# Reading a minibinder interface, round by round

A lone tryptophan sits among the strands of our binding site, in the company of leucines, valines and charged loops. The site belongs to ubiquitinyl hydrolase 1 from Spiruromorpha, and the partner is a 93-residue minibinder. Every structure and outcome here is computed, and none has been checked by experiment.

Target sequence: MKKQEASLCAQHALNMLLQGSYFTAADLAEIASDVDRREGSVMNVRDAISQNMDDSGFFSVQVIAEALKVFGLELVSLSSPRATSYRDNPTQGRAYICNLDEHWFTVRRLGFQWFALNSLLPTPRLISDTYLSLYFAQLINEGLVGQV

Starting binder: GKRKVSMFLIEDENDGLTSEERILKDAVNIVIQSLQAGDFEQAYEIIKNVVERYPKDTARKFIEDVFKEIEKKKIKLSEEEMSKIEELYGLVQ

Computed backbone of the complex, before any changes:
């Protein structure tokens, strides 16, 4: 992933999810620092290496989760037992955030249509309700392609 | 090697809303954002879909919420644009 795209993708995914210009990369870096301090206070002090951002501009899932708390939103892993019905029929949800090889993007309902909102795409990608499950399966399959 | 994939559902932590109510609340927000961006056709299509897909009481409340937000945010619509929304509202009175 190109460095510029990596530094912007978490910002883009969050702002697409929220449908507004709510977060900058600097805001996310500040959140990452806050999360690092809380993790450091639980862990011993010799672990000073950030696990929540890196030099390429990557931001961890913990940063994404913390940013969303401001809006009263939480992340539920799609692999969780809590998400079983959503795995079976993802149109029951309203929004999903995805990470593919350290690239964050959003898949969400806008009105009554589903879109992949991905900074690597020139425009939002329309996804039909009946195709949404297959689209998620294709994303999972891309994650399985390199397994040996 | 394997590409790493993680997918997360976004849920409200504490809203008490049904799935339908969340979809409609979100749709009001998208309508308003479309109007603020000057994209009347997208806003209109969403309102029309609500009128077509939902019972009249539900669609009426949705459009009333849109009107409330238009006034609250002082969104400027042409007379023709407002008339089109009011026509849809008339169908659900």
């Amino acid at each position: 992933m190109k460095k510029q795209e990596a530094s912007l993708c978490a910002q883009h995914a969050l702002n697409m999810l929220l449908q507004g210009s709510y977060f900058t990369a600097a805001d996310l870096a500040e959140i990452a620092s806050d999360v690092d301090r809380r993790e450091g206070s639980v862990m011993n002090v010799r672990d000073a290496i950030s696990q929540n951002m890196d030099d390429s501009g990557f931001f961890s899932v913990q940063v994404i989760a913390e940013a969303l708390k401001v809006f009263g939103l939480e992340l539920v892993s799609l692999s969780s037992p809590r998400a079983t019905s959503y795995r079976d029929n993802p149109t029951q949800g309203r929004a999903y955030i995805c990470n593919l090889d350290e690239h964050w993007f959003t898949v969400r309902r806008l009105g009554f249509q589903w879109f992949a909102l991905n900074s690597l795409l020139p425009t939002p990608r329309l996804i039909s309700d009946t195709y949404l499950s297959l689209y998620f399966a294709q994303l999972i399959n891309e994650g399985l392609v390199g397994q040996v | 090697g394997k590409r790493k994939v993680s997918m997360f559902l976004i849920e409200d932590e504490n809203d008490g809303l049904t799935s339908e109510e969340r979809i409609l609340k979100d749709a009001v927000n998208i309508v308003i954002q479309s109007l603020q961006a000057g994209d009347f056709e997208q806003a209109y299509e969403i309102i029309k879909n609500v009128v077509e897909r939902y019972p009249k009481d539900t669609a009426r409340k949705f459009i009333e919420d849109v009107f409330k937000e238009i006034e609250k945010k002082k969104i400027k619509l042409s007379e023709e644009e407002m008339s089109k929304i009011e026509e849809l509202y008339g169908l659900v009175q």

The binder lays a strand between target strands, with two helices touching nearby. In each round, a script mutates the best design so far, the parent sequence. Mutated residues are the binder's, and the residues they contact are the target's.

## Round 1: I30E

I30, in the first helix, rests on L110. Is I30E a gain or a loss for binding?

Prediction: Seemingly neither, so the parent stays. Glutamate leaves L110 and only grazes G111, suggesting that this hydrophobic contact matters little here.

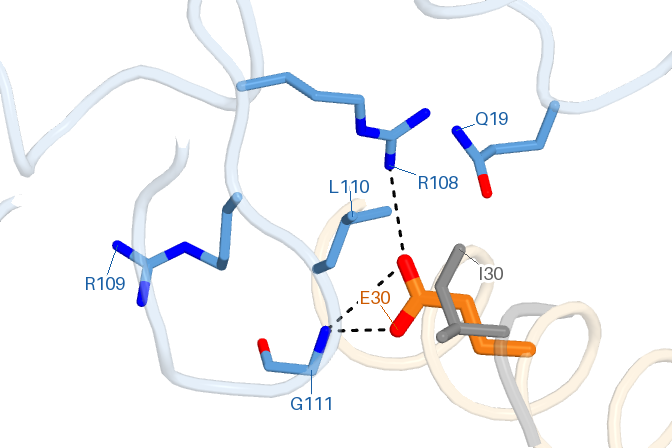
I30E near target L110 and G111, with the old side chain gray, the new one orange and target residues blue. Each close-up shows one of several predicted models, with close polar atoms joined by dashes; a bond that most other predictions lack is treated as absent in the text.

## Round 2: F8Y

F8, on the strand, nestles against V61, L75, V76, S77, I97 and the tryptophan, W104. Does F8Y compromise binding?

Prediction: No, it matches the parent, which stays. Tyrosine keeps the same neighbors and the backbone hydrogen bond to I97, so there appears to be room for its hydroxyl.

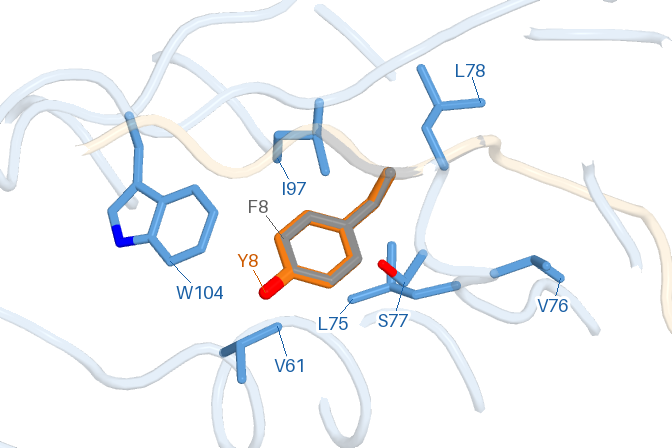
F8Y among target V61, L75, I97 and W104.

## Round 3: R3Y

R3, just before the strand, touches L100 and forms salt bridges with D101 and E142. How does R3Y bind compared with the parent?

Prediction: About equally well, and it is not kept. Tyrosine lies against L100 and D101 without the salt bridges, which therefore look dispensable.

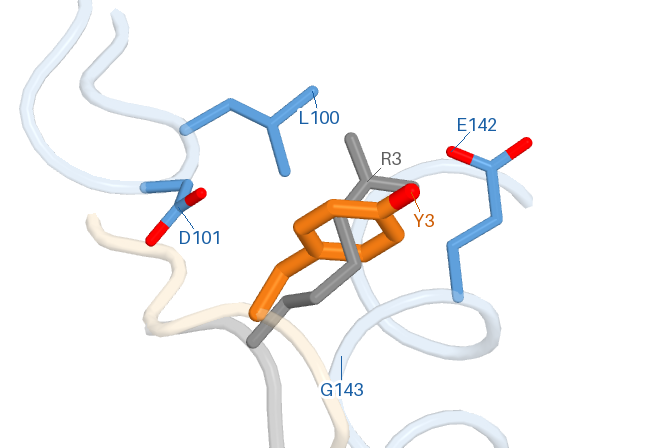
R3Y beside target L100, D101 and E142.

## Round 4: E11Q/I23M/N49D

E11 pairs its charge with R82 but sits near the negative E74. Helix residue I23 touches R109, and N49 brushes F112. Is E11Q/I23M/N49D a gain or a loss?

Prediction: Seemingly a wash, leaving the parent in place. Q11 keeps the backbone bond to E74 and sheds both attraction and repulsion, which may cancel. M23 moves to F112, which D49 still only brushes.

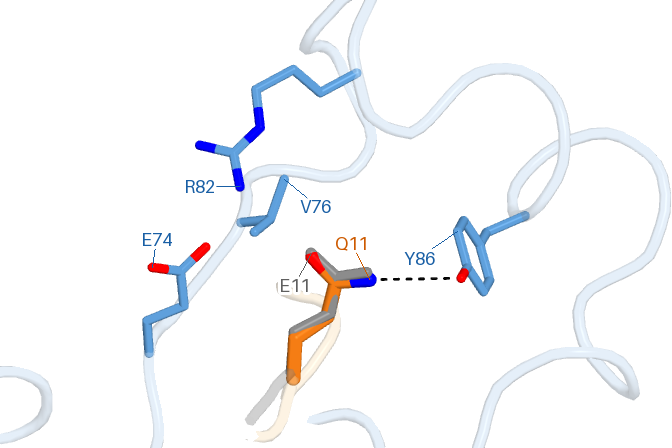
E11Q near target E74, V76, R82 and Y86.

## Round 5: M7F

M7 bonds to the backbone of L78 and reaches into a hydrophobic pocket of L78, C98, F136, L139 and I140. Does M7F compromise binding?

Prediction: Yes, and it is dropped. The variant has no reliable modelled pose. A rigid ring may fit poorly where flexible methionine can adapt.

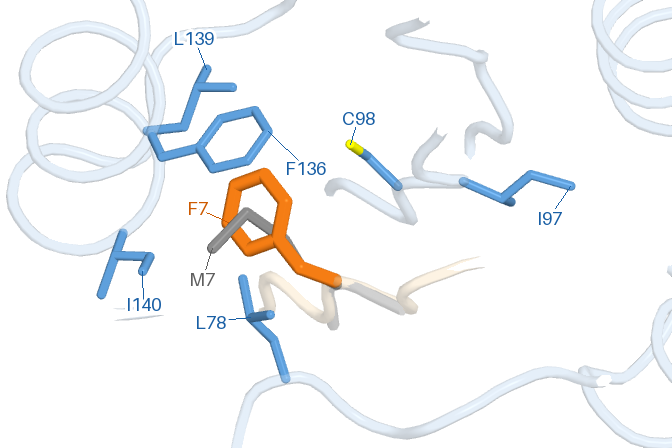
M7F by target L78, C98, F136, L139 and I140.

## Round 6: K2T/R3S/D12E

K2 skims D101, L144 and G146, R3 bridges to D101 and E142, and D12 pairs with R94. How does K2T/R3S/D12E compare?

Prediction: It binds more weakly and is discarded. With no trustworthy pose, contacts cannot explain why. Round 3 suggests that losing R3's charge is not sufficient.

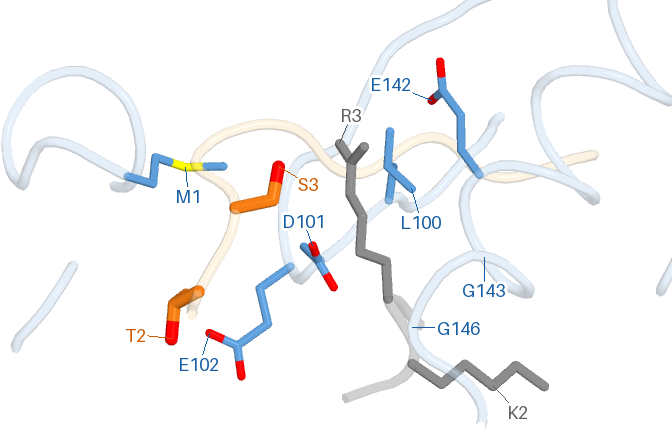
K2T/R3S near target L100, D101 and E142, with the variant laid onto the earlier pose.

## Round 7: E11R/I30V/I46D

E11 lies between E74 and R82, while I30 touches L110 and I46, in the second helix, touches F112. Gain or loss for E11R/I30V/I46D?

Prediction: Seemingly neither, so the parent stands. R11 swaps partners, attracting E74 and repelling R82. V30 and D46 make no lasting contact, hinting that these helix positions contribute little in this pose.

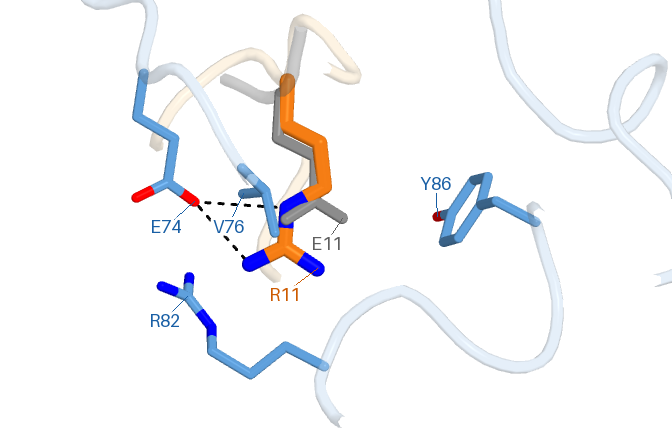
E11R near target E74, V76 and R82.

## Round 8: F8Y/D15E/R53N

F8 sits against W104 and its neighbors, D15 in the loop after the strand has no stable partner, and R53 leans on F112. Does F8Y/D15E/R53N compromise binding?

Prediction: No, it is a large improvement and becomes the parent sequence. The pose shifts, the longer E15 reaches R94 for a salt bridge, and binder L17 settles against target L17 and L73. Y8 keeps most of its packing, and N53 stays on F112. F8Y alone was neutral, so the other mutations probably matter, but none can be credited individually.

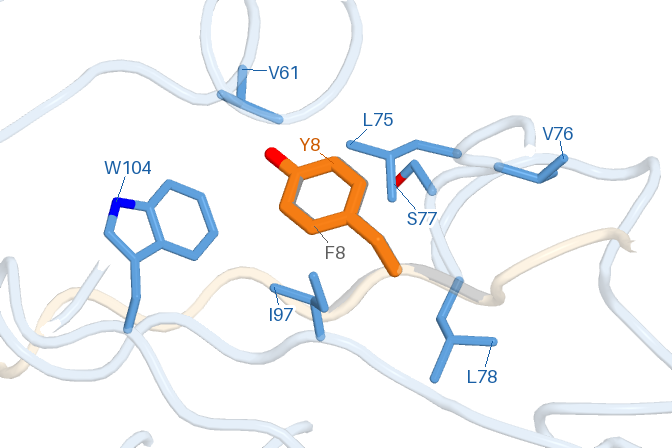
F8Y among target V61, L75, S77 and W104.

## Round 9: R3E/Y8M/T18E

R3 pairs with D101, Y8 packs against V61 and W104, and loop residue T18 hydrogen-bonds to Q19. How does R3E/Y8M/T18E bind?

Prediction: Much as the parent does, and it is not adopted. E3 leaves D101, and M8 loses V61, V76 and W104. E18 gains salt bridges with R94 and R109, possibly offsetting those losses.

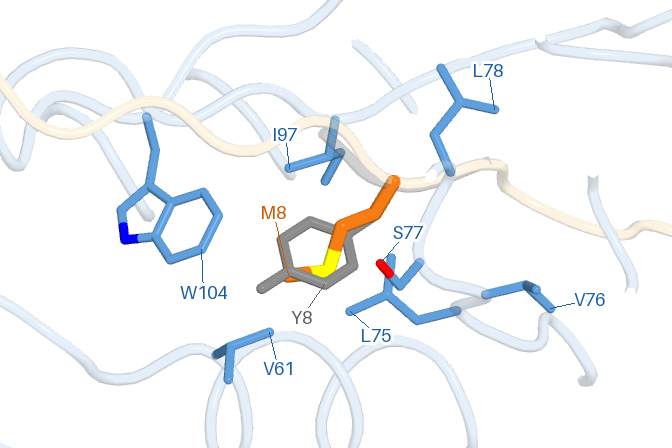
Y8M near target V61, L75, S77 and W104.

## Round 10: T18F

T18 still rests on Q19, hydrogen bond included. Is T18F a gain or a loss?

Prediction: Seemingly a gain, and it joins the parent sequence. F18 lies against R94 and A95, while binder L17 picks up R108 and Y8 regains its packing on I97. The broad ring probably covers more surface, including the arginine's nonpolar stem.

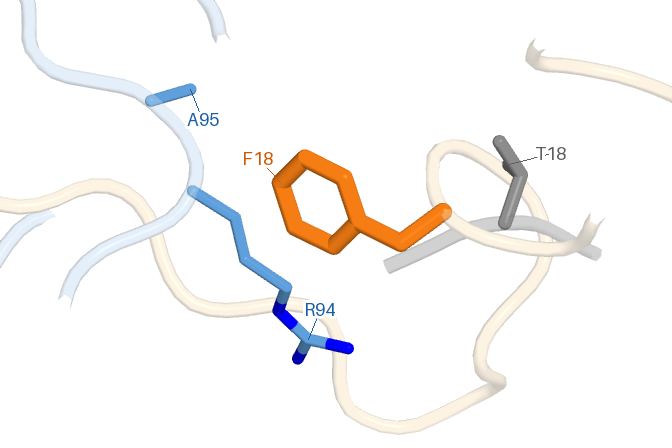
T18F by target R94 and A95, with the old binder laid onto the new pose.

## Round 11: G1P/M7L/I23V

G1 grazes G146, M7 fills the pocket by F136, and I23 now touches L110. Does G1P/M7L/I23V compromise binding?

Prediction: No, it matches the parent, which is retained. P1 has no steady partner, and V23 stays on L110. L7 keeps methionine's contacts and adds I140, consistent with a pocket that prefers aliphatic chains to a ring.

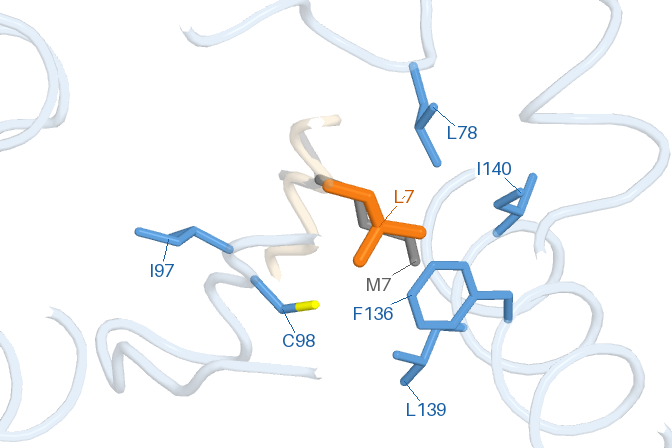
M7L among target L78, C98, F136, L139 and I140.

## Round 12: I10N

I10 packs against target L17, L73, A95, Y96 and I97, and bonds to the backbone of A95. How does I10N compare?

Prediction: It binds far more weakly and is rejected. The pose shifts, leaving N10 with only a backbone bond to E74, and binder K4 and S6 lose their bonds to D101 and N99. A polar amide likely cannot anchor the strand in this greasy pocket.

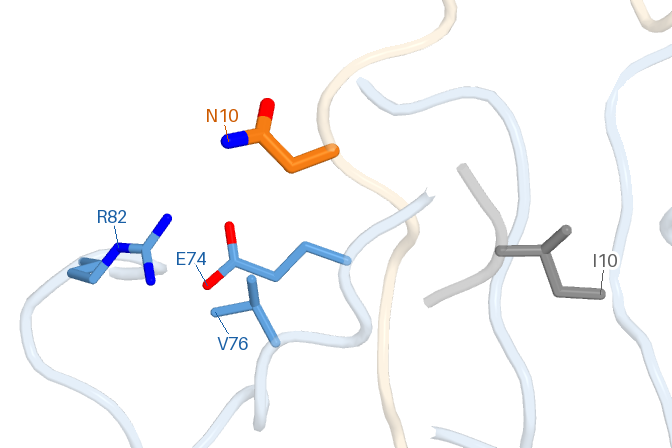
I10N near target E74, V76 and R82, with the old binder laid onto the new pose.

## Round 13: N53L

N53, on the second helix, touches F112. Is N53L a gain or a loss?

Prediction: Seemingly a wash, so asparagine stays. Leucine touches F112 too, and its extra hydrophobicity apparently buys nothing.

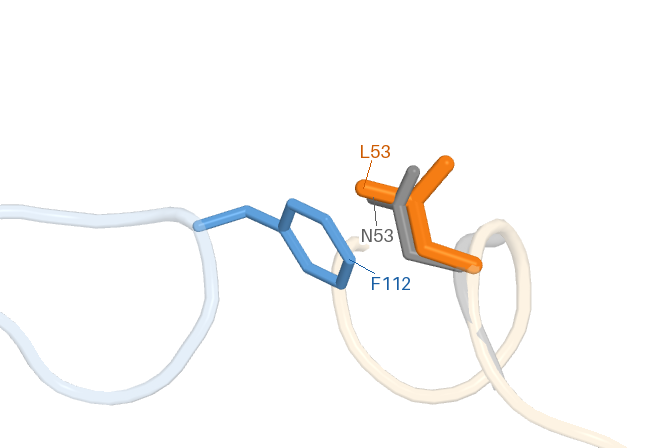
N53L beside target F112.

## Round 14: E45D

E45, on the same helix, rests against L126. Does E45D compromise binding?

Prediction: No, it holds level, and the parent is unchanged. The shorter aspartate hardly reaches Q113 and L126, suggesting a peripheral position.

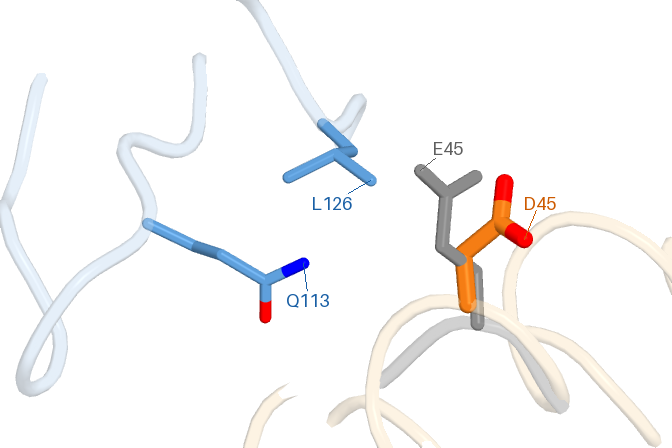
E45D near target Q113 and L126.

## Round 15: I10K/E13F/D26E

I10 occupies the pocket by L73, E13 bonds to the backbone of G72, and D26 forms a salt bridge with R108. How does I10K/E13F/D26E bind?

Prediction: Far more weakly, so it is set aside. In a shifted pose, K10 merely grazes E74, F13 lies on L73, and E26 loses R108. The bonds from binder K4 and S6 vanish again. Round 12 makes the loss of I10 the leading suspect, though the others may contribute.

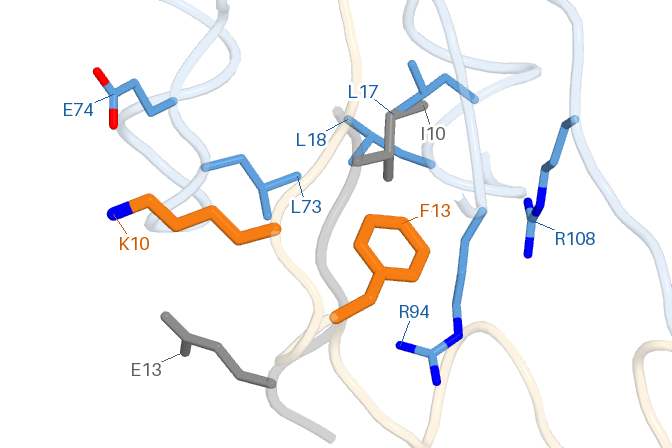
I10K/E13F near target L17, L73 and E74, with the old binder laid onto the new pose.

## Round 16: E11K/E13N/F18L

E11 pairs with R82, both E11 and E13 sit near E74's like charge, and F18 covers R94 and A95. Gain or loss for E11K/E13N/F18L?

Prediction: Seemingly a large loss, and the parent remains. K11 gives up the R82 salt bridge, but K11 and N13 keep their backbone bonds, and L18 still touches R94 and A95. Binder L17 leaves target L17 and R108. These changes do not clearly explain so large a drop, especially as E11R was tolerated in round 7.

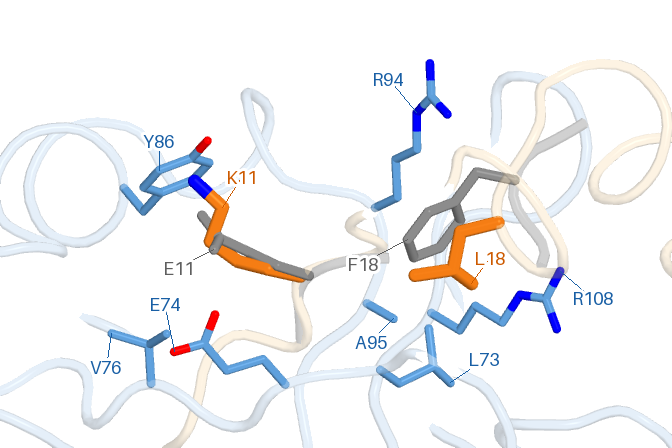
E11K/F18L near target E74, V76, R94 and A95.

## Round 17: S6N/I10R/I46F

S6 bonds to the backbone of N99, I10 sits in its hydrophobic pocket, and I46 now touches F115. Does S6N/I10R/I46F compromise binding?

Prediction: Yes, severely, and it is not kept. The strand slips: N6 bonds to L78, and R10 bonds to E74, near the repelling R82. F46 spreads over L110, Q113 and F115. Replacing I10 is again the likeliest cause, though it is not isolated here.

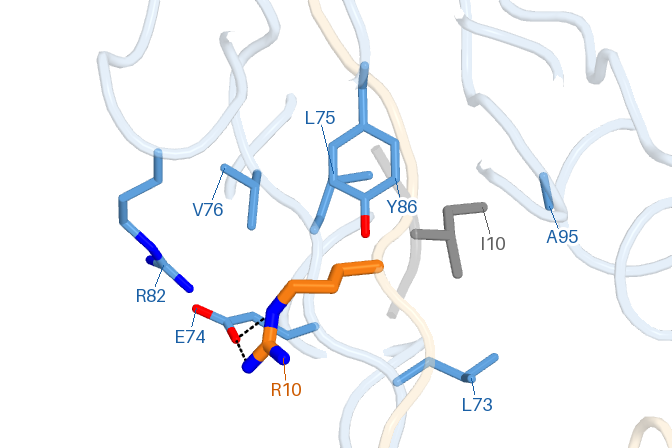
I10R near target E74, V76 and R82.

## What this target wants

The best design is the one from round 10, carrying F8Y/D15E/T18F/R53N. It is predicted to bind far better than the start, with a confidently modelled interface.

Final binder: GKRKVSMYLIEDENEGLFSEERILKDAVNIVIQSLQAGDFEQAYEIIKNVVENYPKDTARKFIEDVFKEIEKKKIKLSEEEMSKIEELYGLVQ

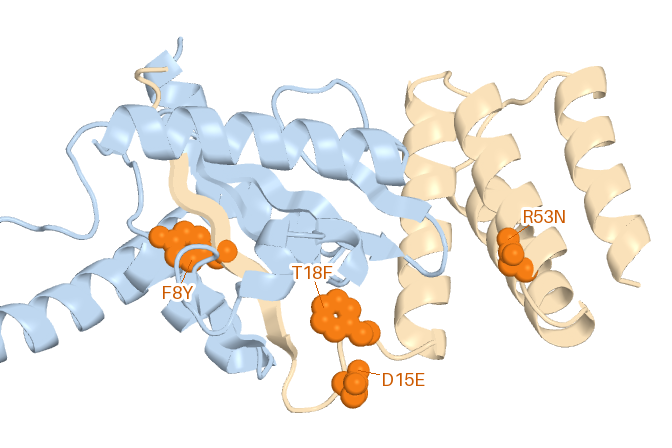
The final complex, with the target pale blue, the binder pale orange and side chains that differ from the start as orange spheres.

The predictions favor a binder strand held in register by backbone bonds from positions 4 to 11 and anchored by hydrophobic side chains. Position 10 is best left as isoleucine, since every variant with a polar or charged replacement shifts the pose and fares far worse. Position 7 suits methionine or leucine, with phenylalanine to be avoided. Position 8 takes phenylalanine or tyrosine against target W104, and methionine passes in one combination.

In the following loop, the predictions favor phenylalanine at 18 against target R94 and A95. They also support keeping E15, which pairs with R94, although its benefit was never isolated. Binder positions 3, 30, 45 and 53 look more forgiving, while K2T/R3S/D12E and E11K/E13N/F18L are combinations to avoid.